# Side-chain replacements in a minibinder against a FeoA-like domain

The target was a ferrous iron transporter FeoA-like domain-containing protein from Desulfobacterales.

Target sequence: MNTKALTQLASGTNSRIVRIRGGHHFLSRVTSIGFTIGTPVLVLQNYRRLPLLVYLRDTQVAIDRREAEKIYVDET

Starting binder: MSDAEFLLALLRRVRPVAAQRGLPSRVIISREMLRRFASERWLRRRARFYRDGDRLVFEIDGQRVTVIVSRLSRRRR

Here is the predicted structure of the unmutated complex.
Amino acid sequence: MNTKALTQLASGTNSRIVRIRGGHHFLSRVTSIGFTIGTPVLVLQNYRRLPLLVYLRDTQVAIDRREAEKIYVDET
Amino acid sequence: MSDAEFLLALLRRVRPVAAQRGLPSRVIISREMLRRFASERWLRRRARFYRDGDRLVFEIDGQRVTVIVSRLSRRRR
Repeated sequence: MNTKALTQLASGTNSRIVRIRGGHHFLSRVTSIGFTIGTPVLVLQNYRRLPLLVYLRDTQVAIDRREAEKIYVDET
Repeated sequence: MSDAEFLLALLRRVRPVAAQRGLPSRVIISREMLRRFASERWLRRRARFYRDGDRLVFEIDGQRVTVIVSRLSRRRR
């Protein structure tokens, strides 16, 4: 098992959220859109400086790279 | 590339990705992301959109992309 920040995954990588770091407002916001412990996440696009485009809970989510750096995953 | 150009580039990727997986052309973005991009006048000139409740519907390259803006839990007092 190799825990990484979401920003470290290449496009096309399947993963699962294992840890989220941040203040209460950040945690509340990302949890409300589905970033919770145990949620599978597929990285759809990780390109240069663009926000990450990921797939979770049957939807596409764009997440800022600074936010994604606080979401830790294991590759699956 | 400006923040608005990054958003437009990202929105252009939503439709082809959605089509490949059989999903709606729909994406959730954070309020912080939208706020950084919303003041760009060129975005309003380059993209047509309208508000539908919590959603913005963008017409990009002749296709619709629905943008849902995630809310922080805002406390009403």

All structures and effects on binding came from computational prediction, and none was measured.

## Step 1: R13K+L23I+R26L

Binder Arg13, in the first helix, hydrogen-bonded to target Gln45. Loop residue Leu23 lay against target Tyr55, and strand residue Arg26 grazed target Thr59 and Gln60. What followed these replacements was a large predicted impairment of binding, so the starting design remained the parent. The variant could not be placed reliably. Lysine's shorter reach may have cost the hydrogen bond.

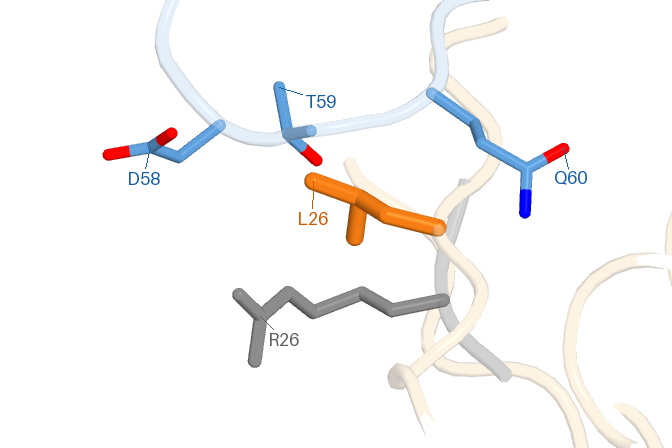
R26L laid onto the parent's pose near target Thr59 and Gln60, with the old side chain gray, the new one orange and target residues blue. The close-ups each come from a single predicted structure, whose polar contacts are dashed; only those that persist from model to model count as bonds in the text.

## Step 2: L10Q+E32Q

Binder Leu10, in the first helix, rested on target Pro51, Leu53 and Ala62. Glu32, in the second helix, formed a salt bridge with target Arg66 but sat near the like-charged Asp64. With both replaced, the modelled complex seemed far more loosely bound, and the pair was dropped. Its geometry was uncertain, but a polar amide on a hydrophobic patch and a forfeited salt bridge were both plausible costs.

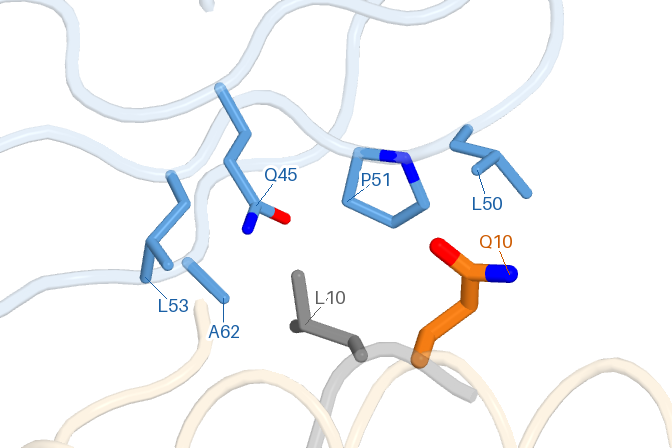
L10Q beside target Pro51, Leu53 and Ala62.

## Step 3: F6W+V27Y+I28F

Binder Phe6, in the first helix, touched target Arg49 and Leu50. Val27 and Ile28 ran along the target strand from Gln60 to Ala62, with Ile28 making backbone hydrogen bonds and reaching target Ile33. What these replacements did was sharply reduce predicted binding, and they were discarded. No dependable pose emerged, perhaps because bulky rings crowded the paired strands.

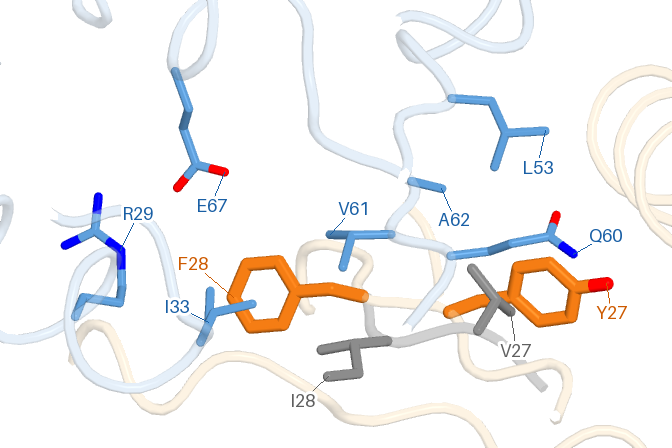
V27Y and I28F near target Ile33, Gln60, Val61 and Ala62.

## Step 4: L10E+V17A

Binder Leu10 covered the hydrophobic patch around target Leu53, while Val17, two turns along, met target Leu44 and Gln60. The predicted consequence was severe impairment, and the parent stood. The binder's position was unresolved. Burying a carboxylate is costly, and alanine offers little surface, so either could have contributed.

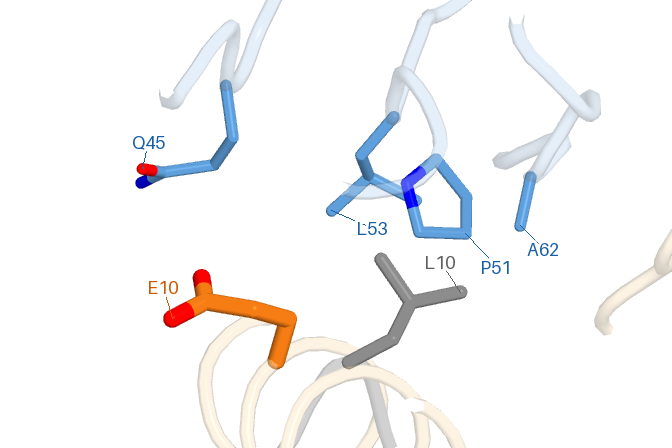
L10E beside target Pro51, Leu53 and Ala62.

## Step 5: F6E+L7F+L72F

Binder Phe6 contacted target Arg49 and Leu50, Leu7 had no steady partner, and Leu72, in the tail, leaned on target Arg29. With these replacements the predicted complex seemed more tightly bound, and the variant became the parent. Glu6 retained only target Leu50, Phe7 stayed unengaged, and Phe72 just brushed target Ser32. These sparser contacts did not explain the gain.

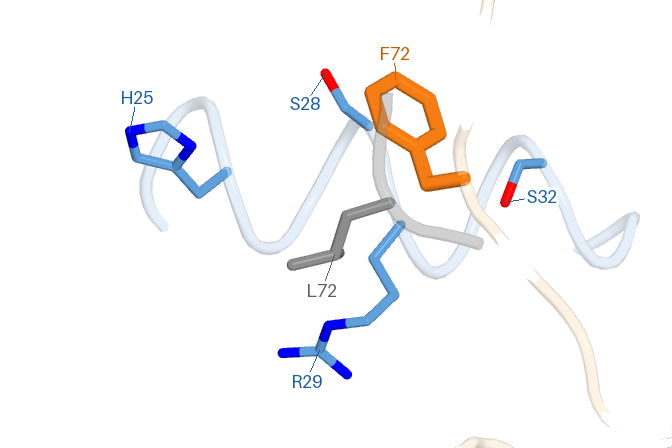
L72F near target Ser28, Arg29 and Ser32.

## Step 6: R21N+V27A

Binder Arg21, at the end of the first helix, lay on target Leu42, and Val27 fitted against target Gln60, Val61 and Ala62. The replacements greatly reduced predicted binding and were set aside. No trustworthy arrangement was found. Both shortened a side chain, possibly leaving gaps.

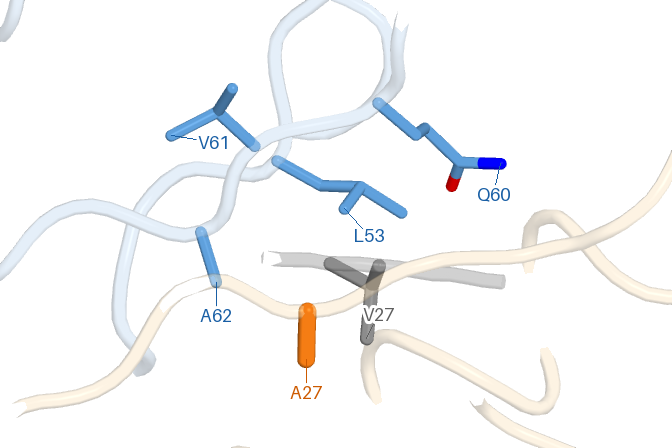
V27A laid onto the parent's pose beside target Gln60, Val61 and Ala62.

## Step 7: V17L+F72Y

Binder Val17 touched target Leu44, and Phe72 skimmed target Ser32. Predicted binding was enhanced by this pair, which gave the new parent. Leu17 kept the same partner, while Tyr72 settled against target Arg29. An aromatic ring suits arginine's flat guanidinium group and a hydroxyl suits an exposed edge, though the larger leucine may also have helped.

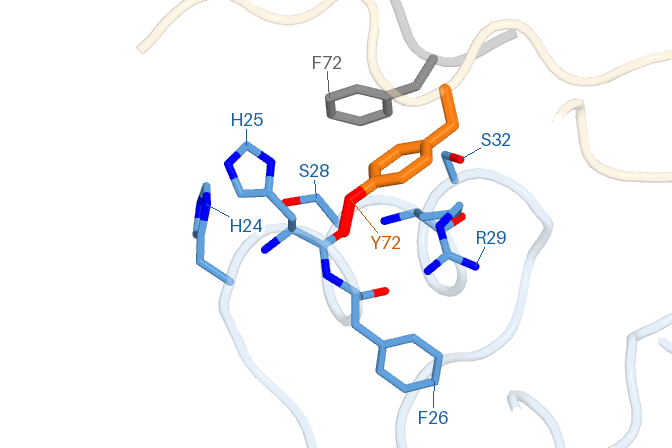
F72Y near target Ser28, Arg29 and Ser32.

## Step 8: L23I+Y72F

Binder Leu23 contacted target Tyr55, and Tyr72 contacted target Arg29. The modelled complex seemed more loosely bound after these replacements, so neither was kept. Ile23 added target Gln60, but Phe72 had no lasting contact and the pose shifted. Binder Asp3 gained a salt bridge to target Arg49, while Leu10 left target Pro51 and Arg13 lost target Gln45. This agreed with a preference for tyrosine at 72, without isolating it.

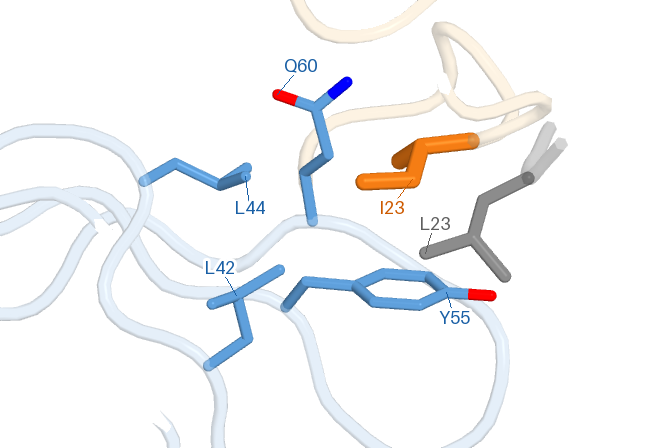
L23I near target Tyr55 and Gln60, with the old binder laid onto the new pose.

## Step 9: R13I+F37L

Binder Arg13 hydrogen-bonded to target Gln45, whereas Phe37, in the second helix, had no regular target contact. The replacements cut predicted binding drastically, leaving the parent in place. The docking was unreliable. Isoleucine could not supply arginine's hydrogen bond, and Phe37 may have supported the binder's own fold.

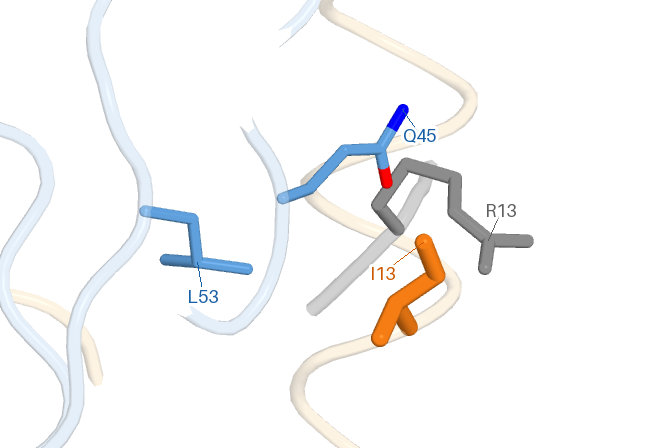
R13I beside target Gln45 and Leu53.

## Step 10: L10F+R77F

Binder Leu10 sat on target Pro51, and the terminal Arg77 made no persistent contact. A large predicted impairment followed, and the variant was abandoned. Yet Phe10 reached target Pro51, Leu53 and Ala62, and binder Arg26 gained a backbone hydrogen bond to target Gln60. Phe77 stayed free. The contacts did not account for the loss: touching more need not mean fitting better.

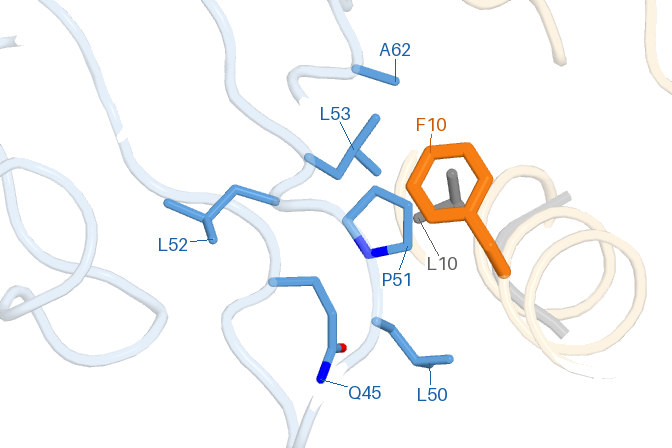
L10F among target Pro51, Leu53 and Ala62.

## Step 11: E6I+V14S+R21V

Along the binder's first helix, Glu6 touched target Leu50, Val14 met target Leu53 and made a backbone hydrogen bond to Gln60, and Arg21 spanned target Leu42 and Tyr55. With all three replaced, the predicted complex seemed much looser, and the parent was retained. No clear binding mode appeared. Serine and valine are poor helix formers and would probably have covered less of the target.

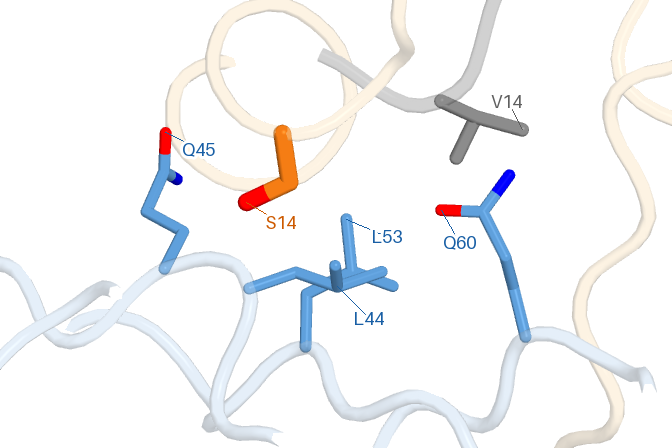
V14S laid onto the parent's pose near target Leu53 and Gln60.

## Step 12: S30Y+M33F+Y72M

Binder Ser30, in a loop, lightly touched target Ile33 and Glu67. Met33, in the second helix, nestled against target Pro51 and Ala62 through Asp64, and Tyr72 met target Arg29. These replacements strongly reduced predicted binding and were not adopted. The pose was indeterminate. A rigid ring may not have fitted where flexible methionine did.

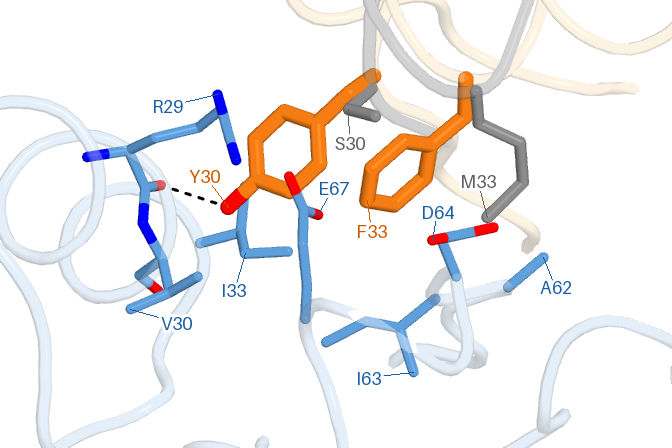
S30Y and M33F near target Ile33, Ala62, Ile63, Asp64 and Glu67.

## Step 13: S30D+F37S

Binder Ser30 bordered target Ile33 and Glu67, and Phe37 had no stable partner on the target. Predicted binding was impaired, and the parent carried on. Asp30 formed a salt bridge with target Arg29 but approached the like-charged Glu67, which may have offset the benefit. Ser37 remained unengaged, while binder Met33 lost target Ile63 and Leu10 gained target Leu53.

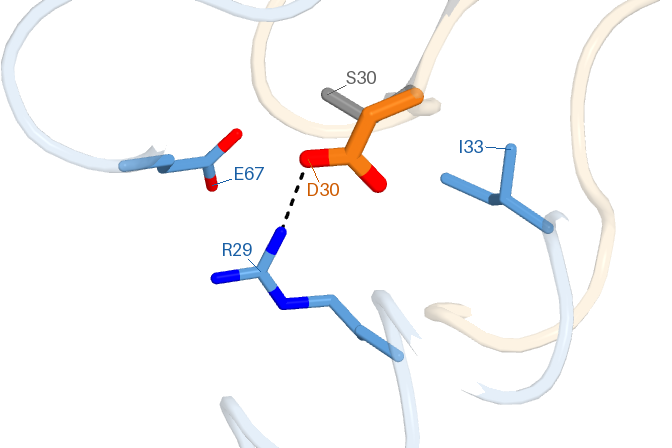
S30D near target Arg29, Ile33 and Glu67.

## Step 14: F37L+S70D

Binder Phe37 lacked a steady target contact, and Ser70, in the tail, rested on target Ile33. The modelled complex seemed far less tightly bound, so the pair was rejected. Its orientation was uncertain. A charge beside isoleucine could have been unfavorable, but F37L had also featured in step 9 and remained a suspect.

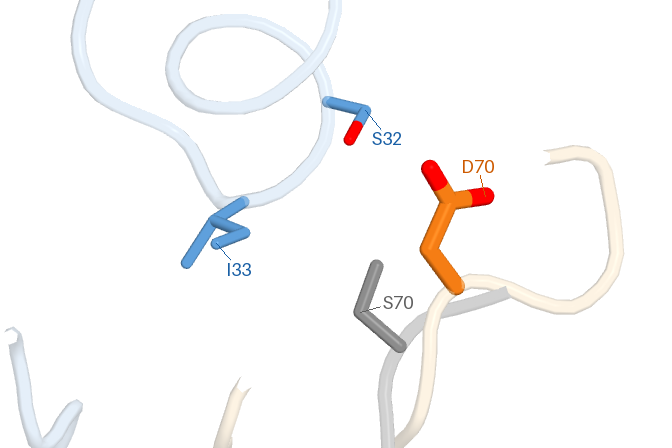
S70D laid onto the parent's pose beside target Ser32 and Ile33.

## Step 15: L23N+S70L+Y72W

Binder Leu23, Ser70 and Tyr72 touched target Tyr55, Ile33 and Arg29, respectively. Replacing them lowered predicted binding steeply, and the parent was unchanged. No credible pose was obtained. Asparagine may have covered the target's tyrosine poorly, or the larger tail residues may have crowded the target helix.

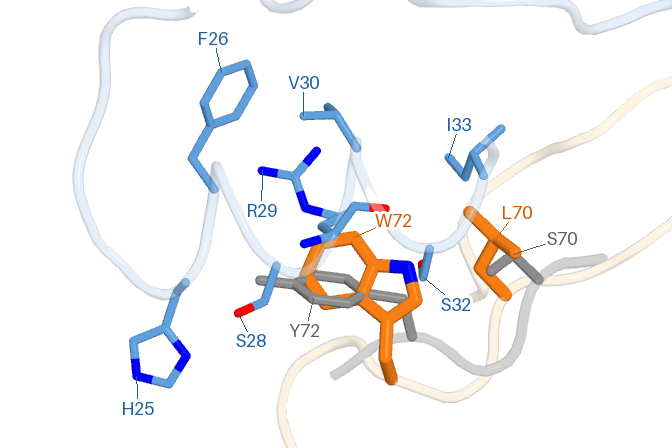
S70L and Y72W laid onto the parent's pose near target Arg29, Ser32 and Ile33.

## Step 16: D3R+E6I+L17T

In the binder's first helix, Asp3 had no consistent partner, Glu6 touched target Leu50, and Leu17 touched target Leu44. What followed was a predicted enhancement, and all three replacements entered the parent. Arg3 stayed free and Ile6 kept target Leu50. Thr17 met target Gln45 and Leu53 and hydrogen-bonded to Gln60, suggesting that its methyl and hydroxyl suited this mixed surface. Binder Leu10 also gained target Ala62, Ile28 gained target Ile33, and Arg26 made a backbone hydrogen bond to target Gln60. The presence of E6I here suggested that the other replacements had caused the loss in step 11.

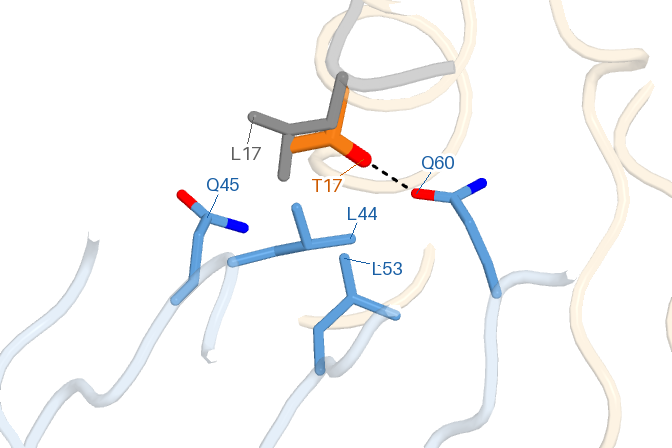
L17T among target Leu44, Gln45, Leu53 and Gln60.

## Step 17: R21K+R26Q

Binder Arg21 lay across target Leu44 and Tyr55, and the backbone of Arg26 bonded to target Gln60. With this pair the predicted complex seemed tighter, and both were kept. Lys21 added target Leu42, probably through its long aliphatic stem, and Gln26 preserved the backbone bond. Binder Leu23 gained target Thr59 and Gln60, Leu10 traded target Ala62 for Leu53, and Ser30 lost a hydrogen bond to target Glu67. Neither replacement was tested alone.

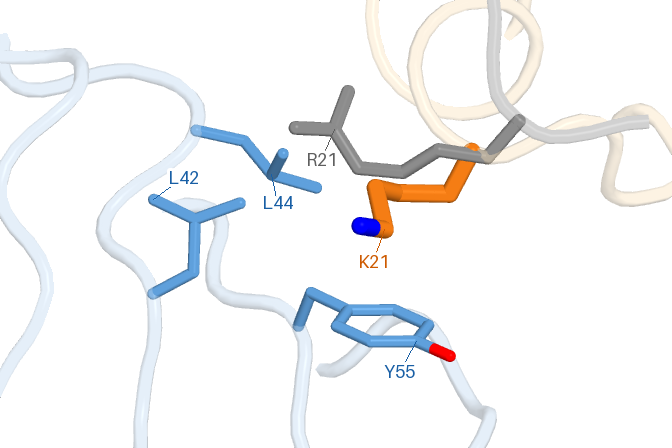
R21K beside target Leu42, Leu44 and Tyr55.

## The resulting design

The variant from step 17 was the best overall, with a confidently modelled interface and far better predicted binding than the start. It carried D3R+F6I+L7F+V17T+R21K+R26Q+L72Y.

Final binder: MSRAEIFLALLRRVRPTAAQKGLPSQVIISREMLRRFASERWLRRRARFYRDGDRLVFEIDGQRVTVIVSRYSRRRR

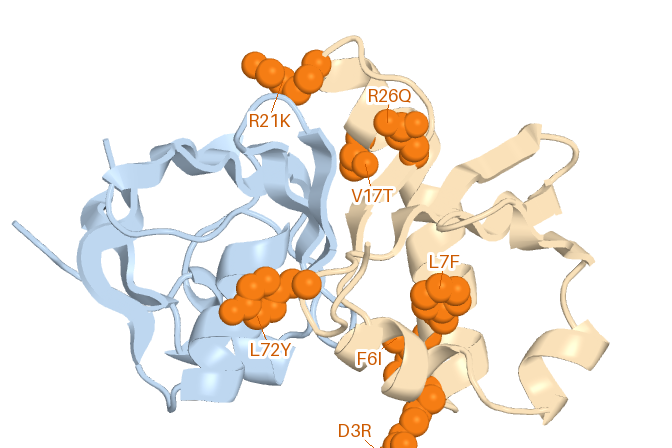
The final complex, with the target pale blue, the binder pale orange and side chains that differ from the start as orange spheres.

## What the target wanted

The predictions favored a binder strand paired with target Gln60 through Ala62, carrying Val27 and Ile28, with flexible Met33 alongside. On the first helix, they favored leucine at 10 over target Pro51 and Leu53, arginine at 13 for target Gln45, valine at 14, and threonine at 17 for target Gln60. A long side chain at 21 and leucine at 23 covered the region around target Tyr55. At the edges, binder Arg36 paired with target Asp64, while small Ser70 and aromatic Tyr72 met the target helix around Arg29 and Ser32.

The predictions disfavored variants with polar or aromatic residues at binder position 10, rings at 27, 28 or 33, shorter side chains at 13, 21 or 27, or acids at 30 or 70. Every variant lacking Phe37 also fared worse, and that residue touched target Pro51 and Asp64 in the final model. Because replacements always came in groups, these preferences remained inferences.